Nanobody substitutions against a bacterial ABM domain-containing protein

Target, a bacterial ABM domain-containing protein: MTACFAVIFTSTRTEGDNGYAEAAERMDLLVREQPGFLGVESVRGADGVGITVSYWQSEAAILAWRQHPEHRLIQERGRLQWYSAFHTRVCKVEREYRFSL

Starting nanobody, numbered sequentially along the chain: EVQLLESGGGEVQPGGSLRLSCAASGFTFDKYFISWYRQAPGKQREWVSVIDSDGIADYAESVKGRFTISRDNAKNTLYLQMSSLRAEDTAVYYCVRIRDSDEEEYTENDFYWGQGTLVTVKP

A model of the two together, with the target as the first chain:
Amino acid sequence: MTACFAVIFTSTRTEGDNGYAEAAERMDLLVREQPGFLGVESVRGADGVGITVSYWQSEAAILAWRQHPEHRLIQERGRLQWYSAFHTRVCKVEREYRFSL
Amino acid sequence: EVQLLESGGGEVQPGGSLRLSCAASGFTFDKYFISWYRQAPGKQREWVSVIDSDGIADYAESVKGRFTISRDNAKNTLYLQMSSLRAEDTAVYYCVRIRDSDEEEYTENDFYWGQGTLVTVKP
């Protein structure tokens, strides 16, 4: 089984869009082009709490994305303006099971 | 030791211009993202602008088109050129070091704040 890593980003939005929607759309397009990207899942509740899980082939791919010039600045926009709180976990996926009808 | 010293504040008429400077020392200035924040009397601190280690800038919507952030890495100095100033721009402006571009892990508490410089836009 090929190794898979997950990045779990839990956040609480501040009030107002403040350019967030446009930036999030740009980042969604950009991340899909990154070497080692495997997928992303995201939800945000009515209370402003969001969870985004991205999946990667390696920790090196995660680091390269974190260091990407466009993504670096967007990460700081989150600390500067968009989030009142967030938490990031980098995890290795040890087991996987899928069910669908 | 890390030091950030803002200067260039003062009084200005509405529609006027000012240039703020932030002299940095005690760290490798060109590796860091540096930001301007402001705090009006009785208000919470508000983000104004950021510039990354490569010179790419971003701005709060309230100042976009009126303010320009820049850096001179040879002089370890950050600038904020402010134009078309309005009464709501009255605040203490802070220079803030926020991120080492080479850092592999994101840390919550790496902000370092200057002492601030007062900008007053007269009514």

Nothing here is measured: all structures and effects on binding are computed predictions.

1. Is binding predicted to be tighter or looser after D to T at position 58, in the binder's CDR2? Result: much looser. In the starting design, D58 rests against the target's R77, a helix residue, and forms a salt bridge with it. With threonine, the binder cannot be placed reliably on the target. Threonine is uncharged and branches close to the backbone, so losing the charge pair is a likely cause. The starting design remains the current lead.

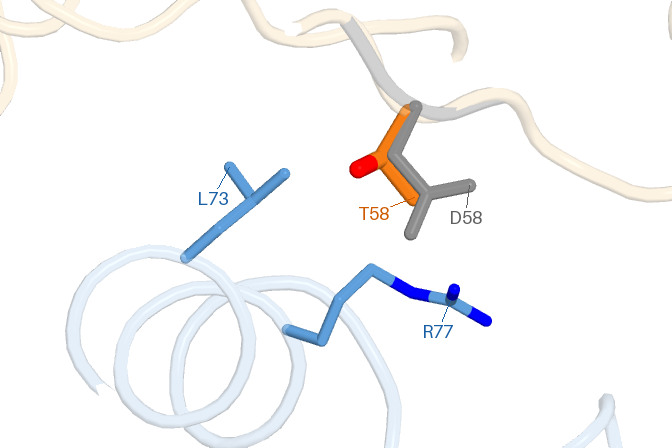
D to T at position 58 is overlaid on the earlier pose, with the old side chain gray, the new one orange, and target L73 and R77 blue. These views use one predicted model apiece and draw its polar contacts as dashes; the text goes by what most predictions agree on, which may be fewer bonds.

2. Does Y to R at position 106, in CDR3, hurt or help predicted binding? Result: it hurts. Binder Y106 lies against target R66, R79 and F86 and hydrogen bonds to R79. Arginine keeps none of these contacts and brings a positive charge close to R79, while binder I98 loses its backbone hydrogen bond to that residue. Lost ring packing and repulsion probably both contribute. Y106 stays.

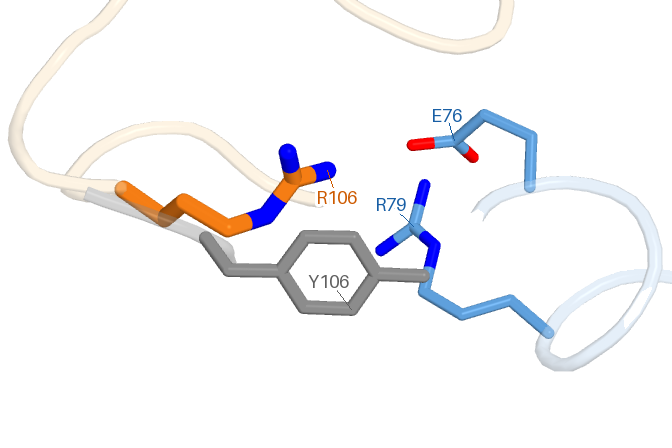
Y to R at position 106 appears near target E76 and R79, with the old binder overlaid on the new pose.

3. Does D to N at position 58, in CDR2, give better predicted affinity than the current lead has? Result: no, far poorer. The salt bridge to target R77 is no longer possible, and no dependable pose emerges. Asparagine has nearly the size and shape of aspartate but no charge. Taken with the threonine variant, this suggests that the negative charge is what matters here. D58 stays.

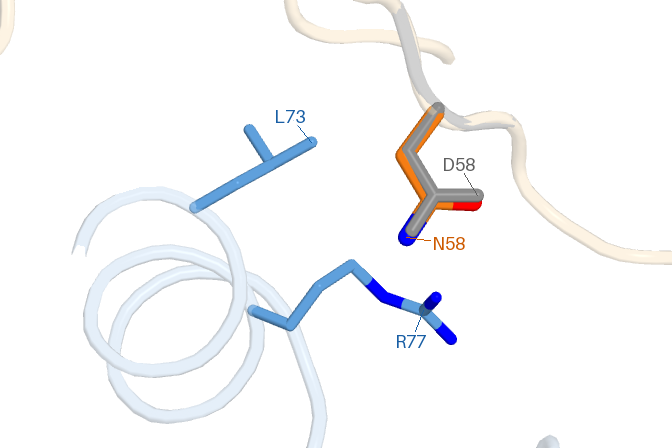
D to N at position 58 is overlaid on the earlier pose beside target L73 and R77.

4. What is the expected affinity change for V to I at position 50, in CDR2? Result: none to speak of. Binder V50 touches target L73 and L80, and isoleucine keeps both while also reaching E76. Elsewhere, binder K64 comes near the like-charged target R77, and binder R99 loses a hydrogen bond to target Q75. Either hydrophobic side chain seems to suit these leucines. V50 stays.

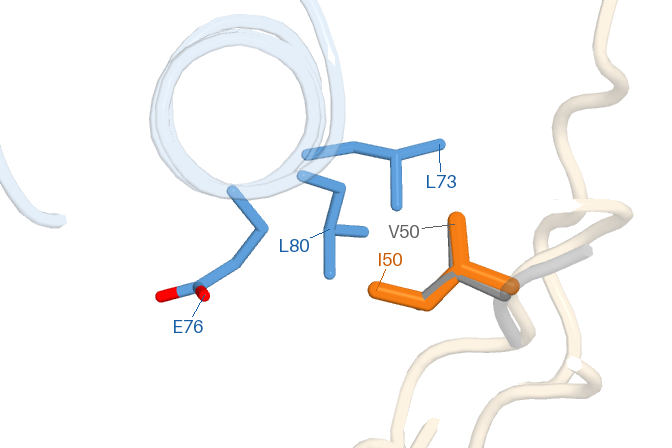
V to I at position 50 is shown with target L73, E76 and L80.

5. What is the computed binding verdict on E to Q at position 105, in CDR3? Result: unfavorable, with weaker binding predicted. Binder E105 only grazes target R66, yet the variant has no trustworthy pose. Direct contacts do not explain this, though longer-range attraction to an arginine-rich surface may play a part. E105 stays.

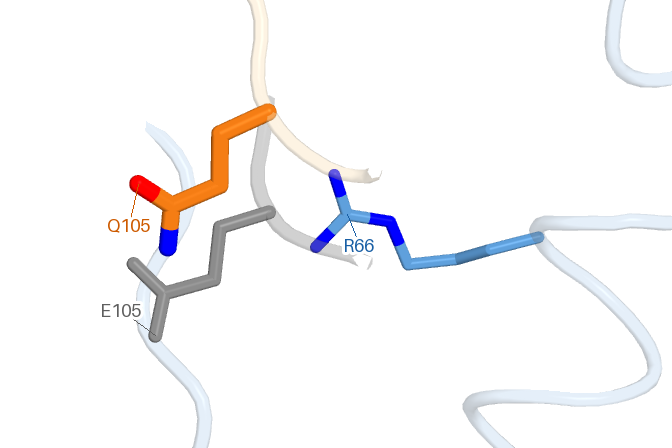
E to Q at position 105 is shown with target R66.

6. If the current lead acquires F to D at position 111, in CDR3, which way does predicted binding move? Result: sharply downward. Binder F111 sits against target R79 and L80, whereas the aspartate variant cannot be positioned with confidence. An acid might seem a good partner for R79, but it probably cannot replace a large nonpolar ring beside a leucine. F111 stays.

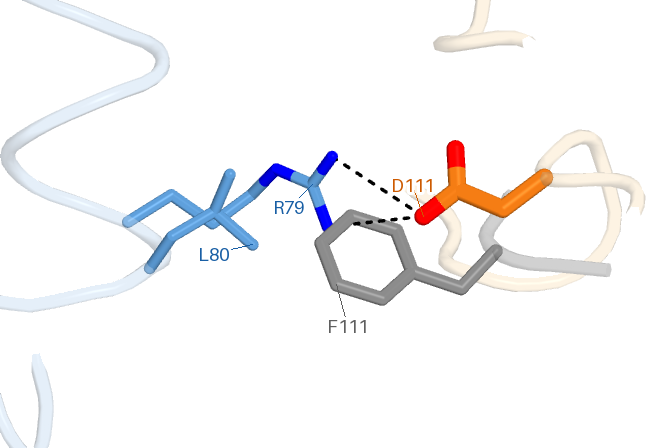
F to D at position 111 is shown with target R79 and L80.

7. Is modelled binding tighter or looser after S to E at position 101, in CDR3? Result: tighter. Serine makes only glancing contact with target Q67 and R72. The longer, negatively charged glutamate forms a salt bridge with R72, which apparently outweighs the loss of the hydrogen bond between binder R99 and target Q75. This variant becomes the current lead.

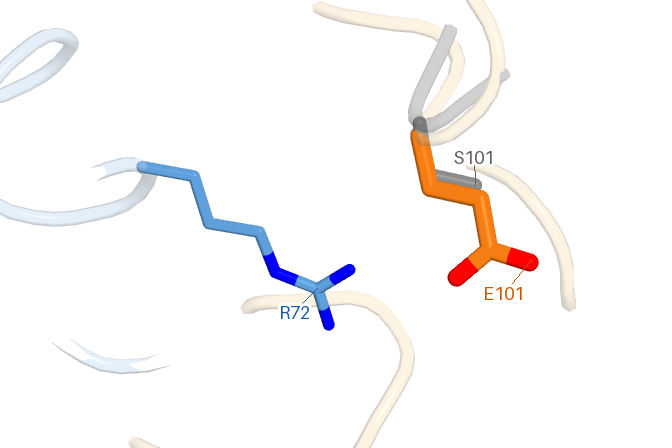
S to E at position 101 is shown with target R72.

8. Is S to D at position 53, in CDR2, expected to hurt or help binding? Result: it hurts. A hydrogen bond to target R72 becomes a salt bridge, so the contact alone does not account for the decline. Binder D54 and E101 already pair with that arginine, and a third acid may crowd too much negative charge around it. The current lead keeps S53.

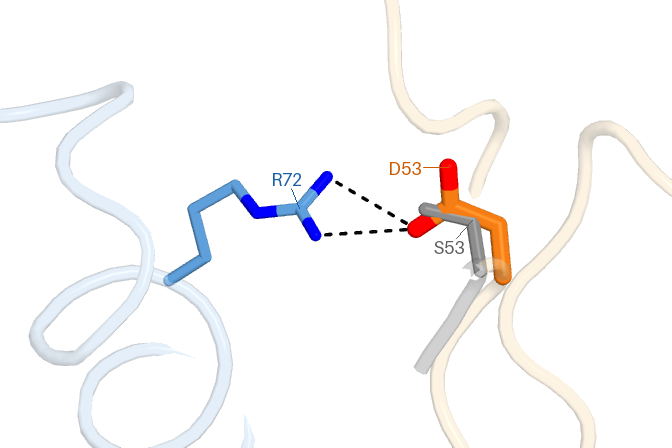
S to D at position 53 is shown with target R72.

9. Does I to M at position 56, in CDR2, improve on the current lead's predicted affinity? Result: yes. Isoleucine scarcely reaches target L73, while the longer, flexible methionine lies along P69, E70 and L73. Binder Y59 gains a backbone hydrogen bond to target R77, and binder E61 gains a salt bridge to R77 and contact with target G19. In exchange, binder V50 leaves target L73, binder D54 loses its bridge to target R72, and binder I98 loses its backbone hydrogen bond to target R79. Better coverage of the helix and of R77 plausibly outweighs these losses. M56 is carried forward.

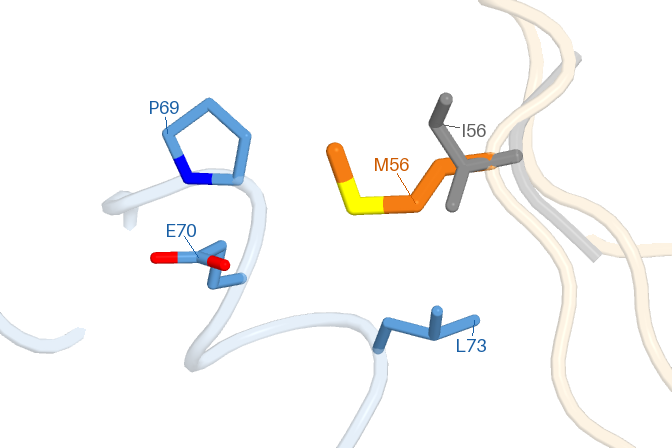
I to M at position 56 is shown with target P69, E70 and L73.

10. What affinity change is expected from D to G at position 110, in CDR3? Result: a decrease. In this background neither residue holds a consistent contact with the target. Binder S53 and D54 even regain bonds to target R72, and binder R99 settles against target E76, so the contacts leave the result unexplained. Glycine may make the loop too flexible, or the lost charge may matter at a distance. D110 stays.

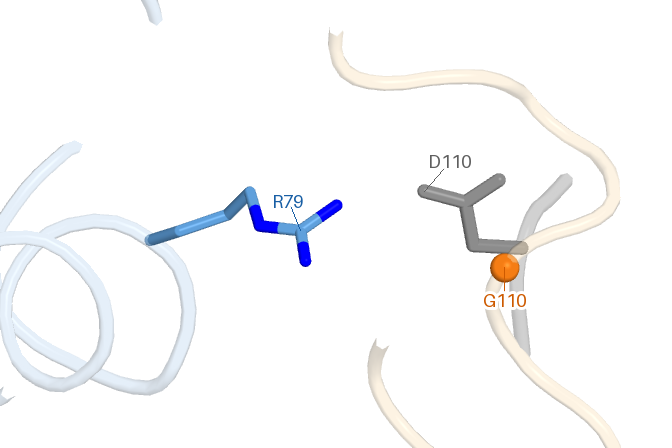
D to G at position 110 is shown with target R79.

11. What is the binding verdict on combining S to R at position 35, in CDR1, with E to D at position 105 and F to W at position 111, in CDR3? Result: unfavorable, with much weaker binding predicted. In the current lead, S35 brushes target L80, E105 brushes target R66, and F111 rests on L80. The variant yields no reliable pose. Two bulkier residues near that leucine could overcrowd it, but no single substitution can be blamed. None is kept.

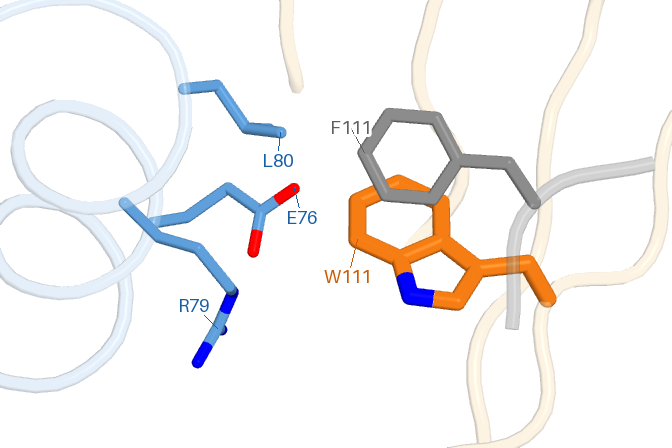
F to W at position 111 is shown with target E76, R79 and L80.

12. Suppose the current lead takes S to E at position 35, in CDR1: where does predicted binding go? Result: steeply downward. The small serine just skims target L80, and with glutamate the binder's placement becomes uncertain. A long, charged side chain probably fits poorly beside this leucine, a reading also consistent with the arginine in variant 11. S35 stays.

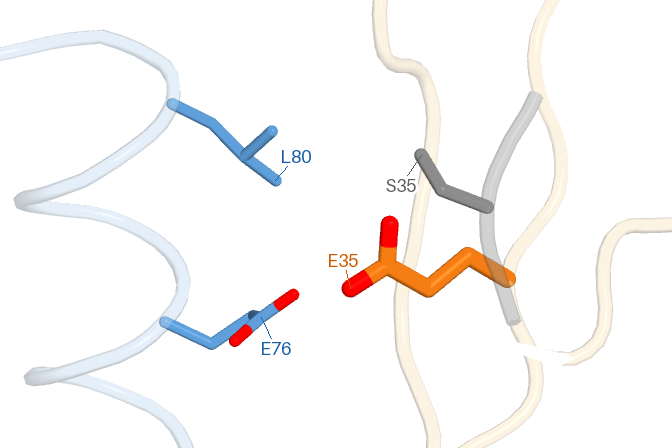
S to E at position 35 is shown with target E76 and L80.

13. Is predicted binding tighter or looser after F to G at position 33, V to M at position 50 and R to Y at position 99, one in each CDR? Result: much looser. In the current lead, F33 covers target R72, L73 and E76, V50 touches target L80, and R99 forms a salt bridge with E76 while lying near the positive target R79. No convincing pose is found for the variant. Removing the ring, lengthening residue 50 or losing the charge pair could each contribute. All three are discarded.

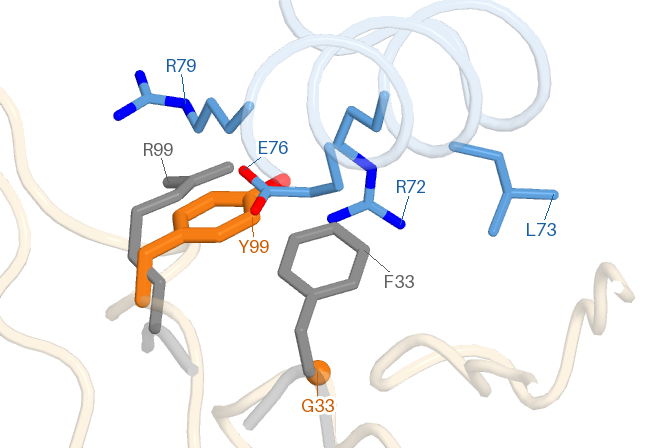
R to Y at position 99 and F to G at position 33 are shown with target R72, L73, E76 and R79.

14. Do S to V at position 35, Y to E at position 59 and T to E at position 107, again one per CDR, together hurt or help modelled binding? Result: they hurt. Valine makes fuller contact with target L80 than serine does, and binder V50 regains target L73. However, E59 lacks the tyrosine's backbone hydrogen bond to target R77, and binder residue 107 has no lasting contact in either form. The lost bond may be responsible, but this variant does not isolate it. The current lead is unchanged.

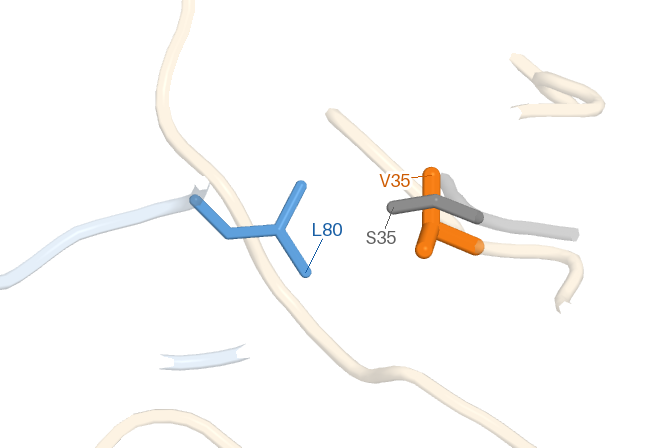
S to V at position 35 is shown with target L80.

15. Do D to L at position 52 and S to D at position 53, in CDR2, plus I to T at position 98, in CDR3, give better predicted affinity than the current lead has? Result: yes, better. Binder D52 hardly meets target R72, whereas leucine nestles against R72, L73 and E76. Binder T98 keeps the contact with target L80 and adds a hydrogen bond to E76. Binder residue 53 goes from no stable contact to a salt bridge with R72, and binder D54 regains its own bridge as E101 loses one. This exchange of partners, with the acid at position 52 removed, may explain why D53 is accommodated here but not in variant 8. The credit belongs to the set, and all three are carried forward.

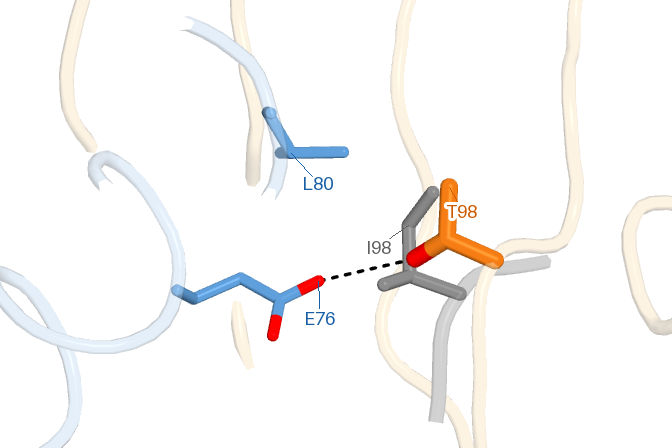
I to T at position 98 is shown with target E76 and L80.

16. What is the expected affinity change for R to K at position 99, in CDR3? Result: essentially none. Binder R99 lies against target E76 and R79 and forms a salt bridge with E76. Lysine stays against the like-charged R79 but loses the E76 contacts. That bridge therefore seems dispensable in this background, at least while a long, positive side chain remains. R99 stays.

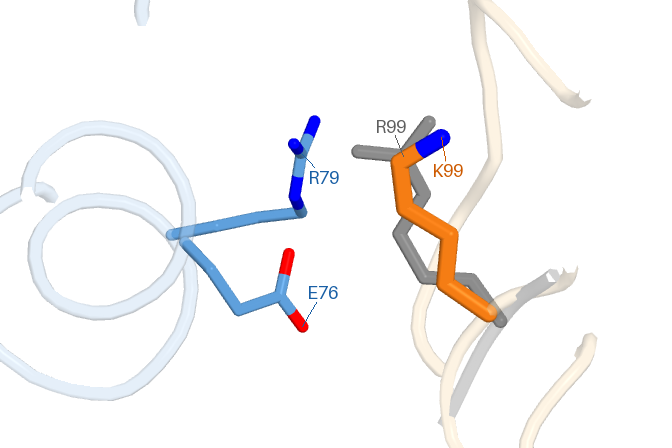
R to K at position 99 is shown with target E76 and R79.

17. What is the binding verdict on L to W at position 52, in CDR2? Result: unfavorable, with far weaker binding predicted. Leucine fits against target R72, L73 and E76, but the tryptophan variant has no well-defined placement. Its rigid double ring is probably too large for the space against the helix. L52 stays.

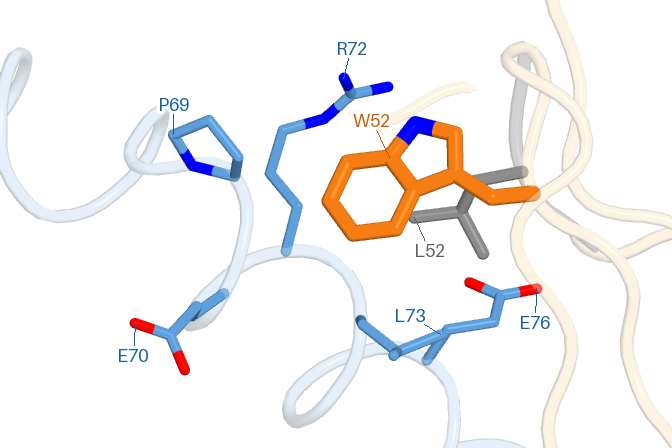
L to W at position 52 is shown with target P69, E70, R72, L73 and E76.

The best design overall is variant 15, predicted to bind far better than the starting nanobody. It carries D to L at position 52, S to D at position 53, I to M at position 56, I to T at position 98 and S to E at position 101.

Final sequence: EVQLLESGGGEVQPGGSLRLSCAASGFTFDKYFISWYRQAPGKQREWVSVILDDGMADYAESVKGRFTISRDNAKNTLYLQMSSLRAEDTAVYYCVRTRDEDEEEYTENDFYWGQGTLVTVKP

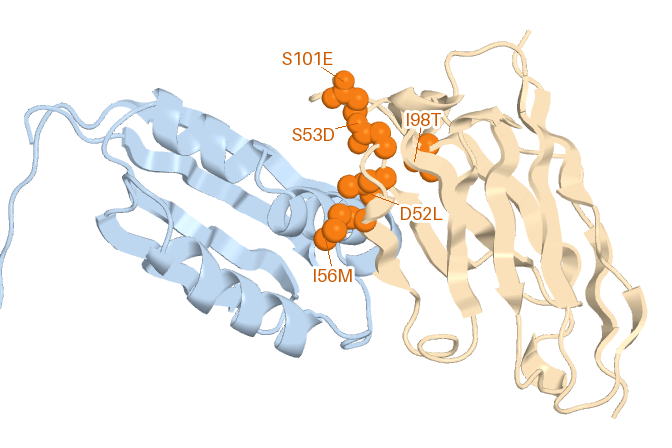
The final complex shows the target in pale blue and the binder in pale orange, with side chains that differ from the start as orange spheres.

The predictions favor a binder that covers the target's helical L73 and L80 with nonpolar side chains and meets the surrounding arginines with acids. Aspartate at binder position 58, facing target R77, has the clearest support, and binder E61 and the backbone bond from Y59 engage the same arginine. Binder D53 and D54 pair with target R72, and binder E104 with target R66.

For packing, the favored design uses an aromatic ring at position 33, a medium-sized leucine at 52 and a flexible methionine at 56 along target P69 to E76. Binder W47, V50, T98 and F111 gather around target L80, and the ring of binder Y106 lies against target R79. Isoleucine at 50 and lysine at 99 are tolerated.

The predictions disfavor removing the binder's negative charge at 58, 105 or 110, placing charges near target L80 through positions 35 or 111, and putting arginine at 106 or tryptophan at 52. An extra acid near target R72 appears to depend on its neighbors, so a new salt bridge alone does not assure better predicted binding.